The target was the bacterial nucleoside diphosphate kinase regulator.

Target sequence: MTNRTIHITAPDMERLRTLIADLGGGPRGGGGGGSGDDRDRPYLAVLTTELARAVVVGQDEIPPDVVTMNSRVRLRDGRRTWIMTLVFPENADPEEGCISVLAPLGAAILGCRVGQSVRFRVPGGEERSCDILNILYQPEAAGDLHL

Starting minibinder: SEELAKEIFEMAEEVVDLGAMSPVMLYTIPELGPRGLLFFLQRLYPTIQRKLREAEEGTSPEIKTEEERLQAIENYKKGLIIVKKMIAIAKEMV

Predicted structure:
């Protein structure tokens, strides 16, 4: 199974590493078996692995066709198109279309480019895929650098 | 359990196919813990009830024909039945 190279801005990488550390999902060992409110986050390990392989770039250097944190993205899953915003977990909001980077789809699209297809697992282990059709808003391209 | 989570996700896919829930809501479900899932479903149920009332009253802006309206009413009623079952399952997970 071959992982794609992904590109992540330096500020996003720093904040994502802090998030992962605070959740205790890595090799820190601080969480033990008692991660009660988040024990069903099997995708934290996937995100950790993807970040370890990512190419870190400056906010000025990230291409506008790369999905960054807080980007608004149009996707297609084979039956229909729809729009999501990729957010940090504290801003997750299903009714507003805001999907956490800790969700399977969120972890799969971070750092990917327009035109790529991403694969992710849903409950039960079945694989799904989505096509990244276009980015409607990328904070870096819009000059919104303090999100 | 993983088997219950799979069942919930598959039922949610059916609710999306009926037009009673958006695709973005579907893909937030795997992130939710059992309590978050229950809270989400308990809010979804009255949202679908409101959409059903709007279809019944002819006040839905996206419905253009009587045939579409009658189909939407049937679909929202089916969606409510499915979401009620999902709530029962989510309570077992909590």
């Amino acid at each position: 199974m071959t992982n794609r190279t992904i590109h992540i801005t330096a500020p996003d990488m720093e904040r994502l590493r802090t998030l992962i550390a605070d959740l205790g999902g890595g090799p820190r060992g601080g969480g033990g078996g008692g991660s009660g409110d988040d024990r069903d986050r099997p995708y934290l390990a996937v995100l950790t692995t993807e970040l370890a392989r990512a190419v870190v770039v400056g906010q000025d250097e990230i291409p506008p066709d790369v999905v960054t944190m807080n980007s608004r993205v149009r996707l297609r899953d084979g039956r229909r198109t729809w729009i999501m915003t990729l957010v940090f977990p504290e801003n997750a909001d299903p009714e507003e279309g805001c999907i956490s980077v800790l969700a399977p789809l969120g972890a799969a699209i971070l750092g990917c480019r327009v035109g790529q297809s991403v694969r992710f697992r849903v409950p039960g282990g079945e694989e799904r895929s989505c096509d990244i059709l276009n980015i409607l808003y990328q904070p870096e391209a819009a000059g919104d650098l303090h999100l | 359990s993983e088997e219950l989570a799979k069942e919930i996700f598959e039922m949610a896919e059916e609710v999306v196919d009926l037009g009673a829930m958006s695709p973005v809501m579907l893909y937030t479900i795997p992130e939710l813990g059992p309590r978050g899932l229950l809270f989400f479903l308990q809010r979804l149920y009255p949202t679908i009830q409101r959409k059903l009332r709007e279809a019944e009253e002819g006040t839905s802006p996206e419905i253009k024909t009587e045939e579409e309206r009658l189909q939407a009413i049937e679909n929202y009623k089916k969606g409510l039945i499915i979401v009620k079952k999902m709530i029962a399952i989510a309570k077992e997970m909590v």

All structures and binding effects described here were computed, and none was measured.

The first mutant carried E2R, and its predicted affinity was essentially unchanged. Glu2, in the binder's first helix, had only grazed target Gly124 and Gly125, and arginine found no lasting partner. Reversing the charge at so marginal a contact seemed to matter little, and the starting design remained the parent.

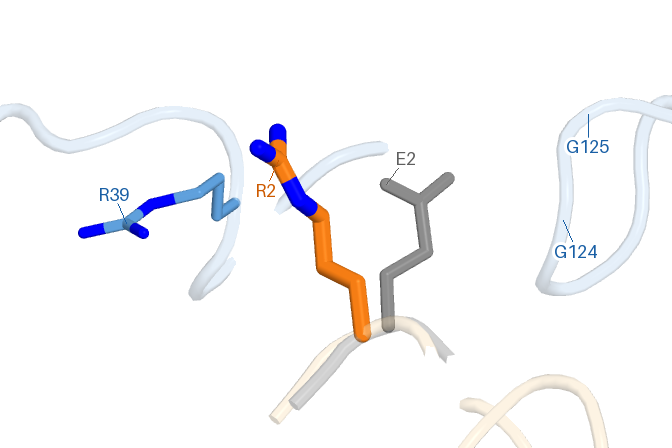
E2R near target Arg39, Gly124 and Gly125, with the old side chain in gray, the new one in orange and target residues in blue. Here and below, any dashes link polar atoms that lie close in one sampled model; only those that persist from model to model count as bonds in the text.

The binder was next changed by E31R/F40A, with no net effect on predicted binding. Glu31, in helix 2, had rested against target Ser100 and Ala103. Arginine kept these contacts, reached Leu102 and formed a salt bridge with target Asp40, while the backbone of binder Leu32 gained a hydrogen bond to target Arg39. In helix 3, however, alanine gave up the contact that Phe40 had made with target Pro94, and binder Met25 lost target Glu95. Gains and losses may have cancelled, and neither mutation was kept.

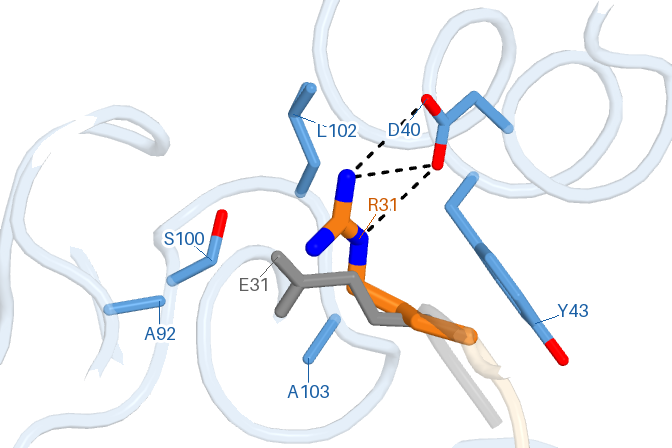
E31R with target Asp40, Tyr43, Ser100, Leu102 and Ala103.

When E31T was introduced into the parent, modelled binding improved. The shorter, uncharged threonine touched only target Ala103, giving up Ser100, and binder Met25 slipped away from target Pro94. Removing a negative charge near target Asp40 might have helped, but the contacts themselves offered no explanation for the gain. This mutant became the parent.

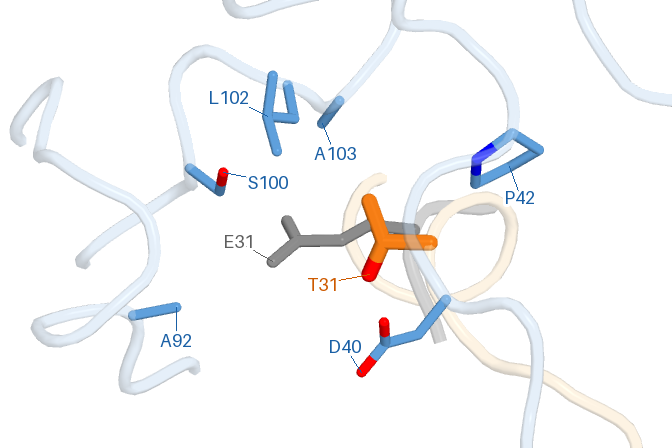
E31T with target Asp40, Ser100, Leu102 and Ala103.

With Y27F/L32P, the binder's predicted hold on the target loosened greatly. Tyr27, in helix 2, had sat against a hydrophobic patch formed by target Trp82, Leu105 and Phe120. Phenylalanine kept that patch and added Val122. In the following loop, Leu32 had lacked a stable contact, whereas proline met target Pro42. Helix 1 also changed its footing: binder Lys6 lost target Pro123 and Gly124, and binder Ala5 met Pro123 instead.

Proline restricts the backbone and removes its amide hydrogen, so it may have distorted the loop. The missing tyrosine hydroxyl could also have mattered, although it had no steady hydrogen bond to the target in this parent. The two effects could not be separated, and both mutations were dropped.

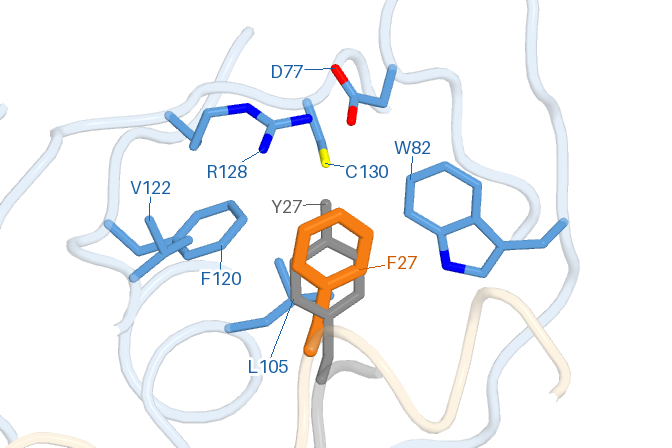
Y27F with target Asp77, Trp82, Leu105, Phe120 and Val122.

For M25T/G33E, the predicted outcome was a loss of affinity. Met25, in helix 2, had only brushed target Pro94 and Glu95, and threonine settled against Pro94. Loop position 33 had no persistent contact as either glycine or glutamate. Direct contacts therefore did not account for the loss. Possibly the loop needed glycine's flexibility, or the new carboxylate sat poorly near target Asp37, Asp38 and Asp40. The parent was retained.

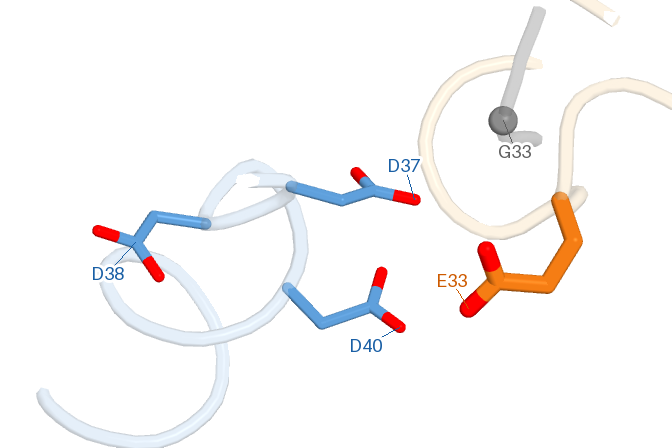
G33E near target Asp37, Asp38 and Asp40.

The single mutation G36T followed and had no net effect on computed binding. Neither residue at this helix 3 position engaged the target. Elsewhere, binder Met25 and Phe40 gained contact with target Pro94, while binder Val24 exchanged Pro94 for Met84. Binder Glu10 also no longer lay close to the like charge of target Glu126. These rearrangements brought no evident advantage, and the parent stayed as it was.

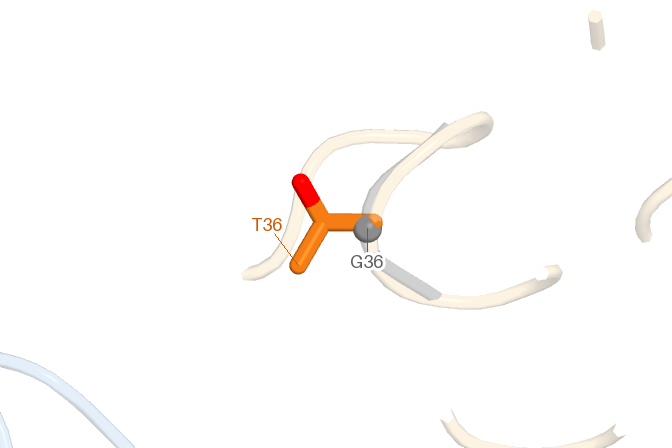
G36T, with the old binder laid onto the new pose and no target residue close enough to be drawn.

When E13F/P30R was introduced, predicted binding was severely weakened. In the parent, Glu13 of helix 1 formed a salt bridge with target Arg128, and Pro30 of helix 2 nestled among target Tyr43, Pro104 and Pro123. The mutant could not be placed reliably on the target, so its contacts were unknown. Phenylalanine could not have kept the salt bridge, and a long, charged arginine seemed ill suited to a site lined by rings. Either could have been responsible, and both were discarded.

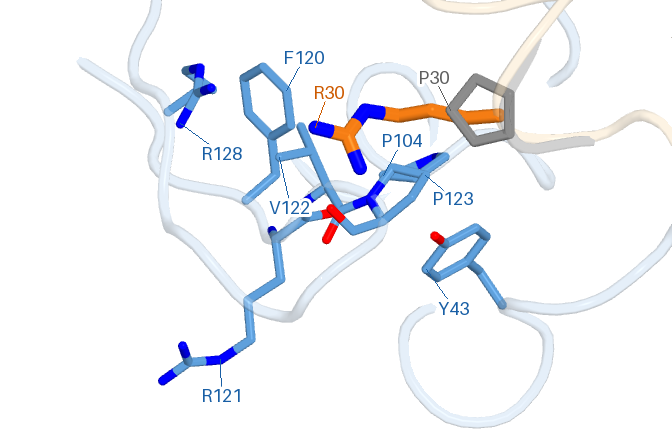
P30R, laid onto the parent's pose, with target Tyr43, Pro104, Phe120, Val122 and Pro123.

With V24T/G36T, the modelled hold on the target tightened. Val24, in helix 2, had touched target Trp82, Pro94, Gly97 and Ile99, and threonine kept only Pro94 and Gly97. Thr36 again stayed clear of the target. As with G36T alone, binder Met25 regained target Pro94 and the Glu10 charge moved out of range of target Glu126.

Because G36T had been neutral in the same parent, the gain pointed to V24T, alone or in concert with Thr36. Threonine resembles valine in shape but replaces a methyl with a hydroxyl, which may have suited the backbone-rich surface around target Gly97, although no new hydrogen bond was seen. Both mutations were carried forward.

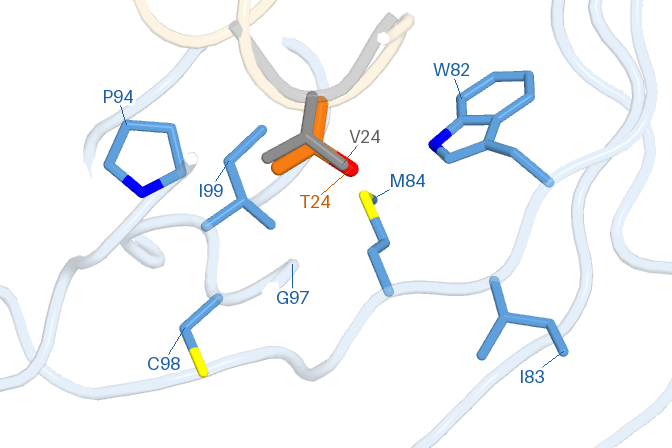
V24T with target Trp82, Met84, Pro94, Gly97 and Ile99.

The next mutant was I29L/P30L, for which a large loss of affinity was predicted. Binder position 29 made no regular target contact before or after. Leucine at position 30 kept target Pro123 but lost Tyr43 and Pro104, and binder Thr24 lost target Pro94. Hydrophobicity alone apparently could not replace the compact proline ring, whose backbone constraint may also have shaped the end of helix 2. A contribution from I29L could not be excluded. Neither mutation was kept.

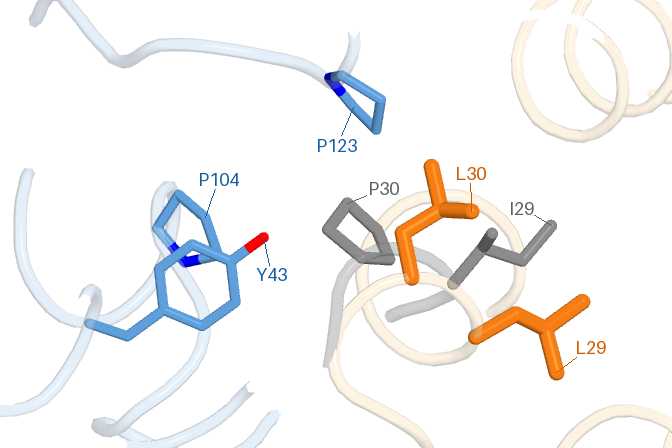
P30L and I29L with target Tyr43, Pro104 and Pro123.

The binder was then changed by T31E/P46E, and predicted binding was enhanced. The restored Glu31 added target Leu102 to the Ala103 contact that threonine had made. Binder Phe40 gained contact with target Pro94, while the backbone hydrogen bond from binder Leu32 to target Arg39 was lost. Position 46 stayed away from the interface, but replacing a proline within helix 3 may have steadied that helix.

Neither mutation was tested alone in this parent. Since the opposite change at position 31 had earlier been favorable, either that preference depended on its surroundings or P46E supplied the gain. The double mutant became the parent.

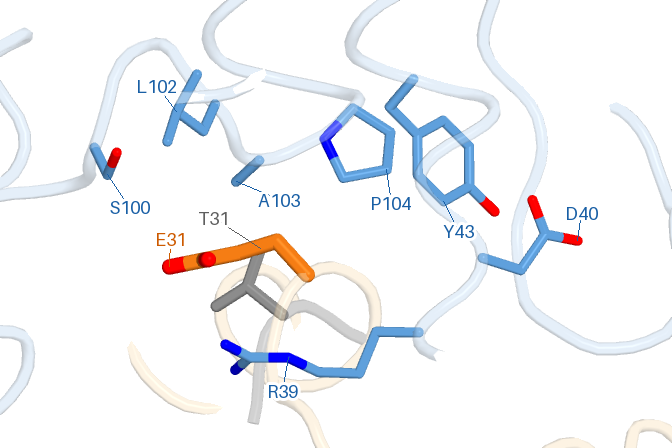
T31E with target Arg39, Asp40, Ser100, Leu102 and Ala103.

Introducing E13D/E31K left computed binding essentially unchanged. Asp13 preserved the salt bridge to target Arg128 and added both a salt bridge and a backbone hydrogen bond with target Arg80. Lys31 kept target Leu102 and Ala103, reached Ser100 and paired with Asp40, much as arginine had. Binder Phe9, Thr24 and Tyr27 also picked up contacts. The richer network brought no advantage, perhaps because exposed salt bridges do little more than repay the cost of displacing water. The parent was not replaced.

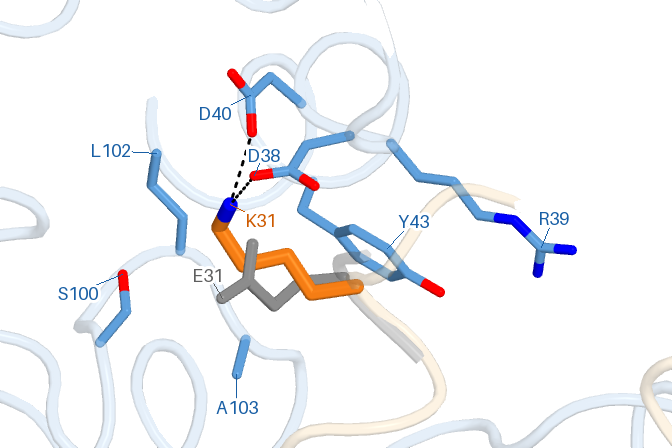
E31K with target Asp40, Tyr43, Ser100, Leu102 and Ala103.

With E2Y/T24V, the predicted hold loosened. Glu2 by now lay against target Gly124 and hydrogen-bonded to its backbone, and tyrosine kept only the hydrogen bond. Val24 gained target Trp82 and Met84, kept Gly97 and Ile99, and lost Pro94. Although some contacts appeared elsewhere, binder Val16 and Asp17 both let go of target Arg80, breaking the Asp17 salt bridge, and binder Tyr27 lost its hydrogen bond to target Asp77. The result agreed with a preference for threonine at position 24, though E2Y may have shared the blame. Both mutations were dropped.

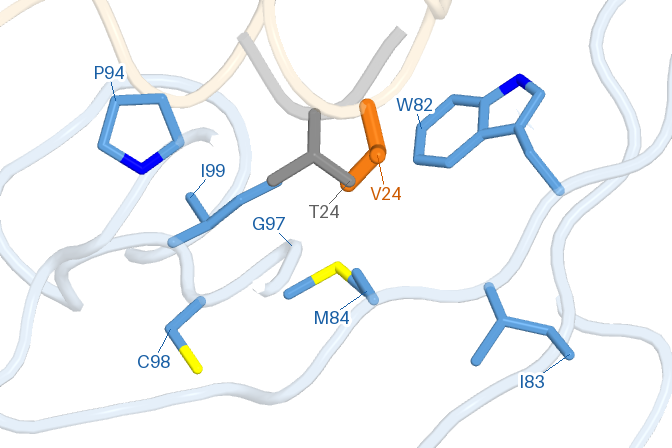
T24V with target Trp82, Met84, Pro94, Gly97 and Ile99.

For T28F alone, the prediction was a loss of affinity. Thr28, in helix 2, had leaned on target Pro94. Phenylalanine kept that contact and reached Ala92, while binder Thr24 gained target Met84 and binder Glu31 hydrogen-bonded to target Ser100. No lost contact explained the result, but the bulky ring may have been awkward to fit between the helix and the target loop. Threonine was retained.

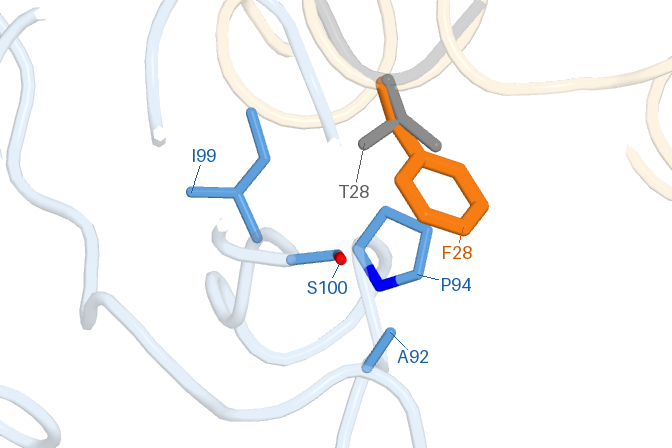
T28F with target Ala92, Pro94, Ile99 and Ser100.

The binder was also changed by F9W/Y27W, which impaired modelled binding. Trp9, in helix 1, touched target Val122 and Pro123 just as phenylalanine had. Trp27 covered the hydrophobic patch and extended to target Val122 and Arg128, but lacked tyrosine's hydrogen bond to target Asp77. That loss, or crowding by either larger ring, could have outweighed the extra surface. The parent was kept.

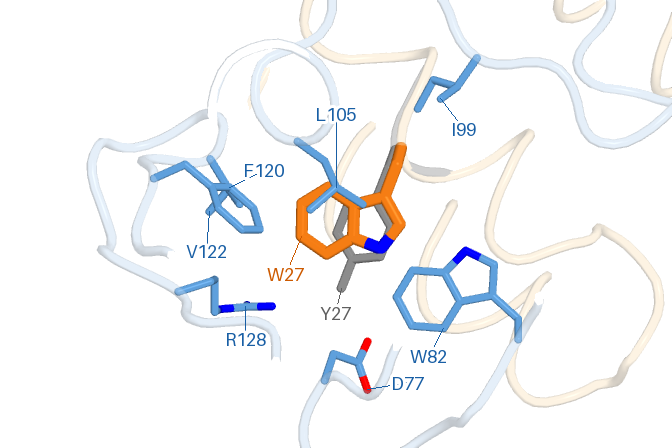
Y27W with target Asp77, Trp82, Leu105, Phe120, Val122 and Arg128.

When E2W/P30I was introduced, predicted binding was greatly weakened. Trp2 lost the hold that glutamate had on target Gly124, including the backbone hydrogen bond. Ile30 kept target Pro104 and Pro123 but, like leucine, failed to engage Tyr43. Binder Thr24 also lost target Pro94, and binder Glu31 lost target Leu102. Replacing Pro30 was the common thread with earlier large losses, although it was never tested alone. These mutations were discarded.

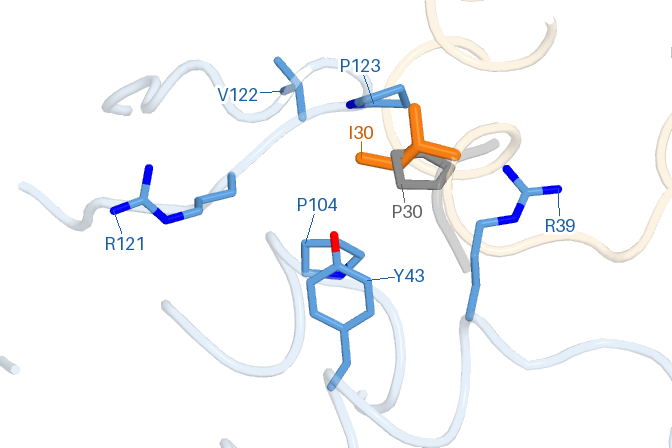
P30I with target Tyr43, Pro104, Val122 and Pro123.

The best design overall was the parent established by T31E/P46E. It differed from the start by V24T/G36T/P46E, position 31 having returned to glutamate. It was predicted to bind far better than the starting design, and its interface was modelled with confidence.

Final sequence: SEELAKEIFEMAEEVVDLGAMSPTMLYTIPELGPRTLLFFLQRLYETIQRKLREAEEGTSPEIKTEEERLQAIENYKKGLIIVKKMIAIAKEMV

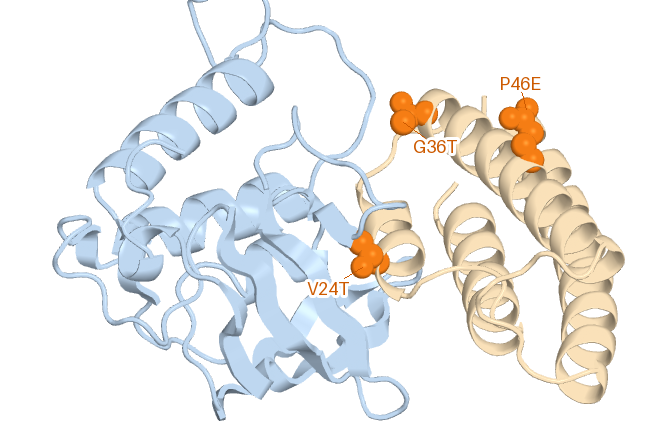
The final complex, with the target in pale blue, the binder in pale orange and the side chains that differ from the start as orange spheres.

Taken together, the predictions favored an interface centered on binder helix 2. Tyr27 supplied an aromatic ring for target Trp82, Leu105 and Phe120 and a hydroxyl for Asp77, with binder Pro23 also against Trp82. Position 30 appeared to need proline's compact ring among target Tyr43, Pro104 and Pro123. Small threonines were favored at binder positions 24 and 28, beside target Pro94, which binder Met25 and Phe40 also covered. Position 31 accepted neutral, acidic and basic side chains, depending on context.

Around this center, binder Glu2, Lys6 and Phe9 covered the target stretch from Val122 to Gly124. Acidic residues at binder positions 13 and 17 complemented target Arg128, Arg79 and Arg80, and binder Arg43 paired with target Glu95. Away from the interface, the favored design had Thr36 and Glu46 in helix 3, though neither was shown to help by itself.

The predictions argued against phenylalanine at position 28 and, on evidence from double mutants, against replacing Pro30 or Tyr27, removing the acid at position 13, placing bulkier aromatics at positions 2 or 9, or putting proline at 32 or glutamate at 33. They favored a close fit of modest side chains, and extra bulk or salt bridges did not by themselves improve expected affinity.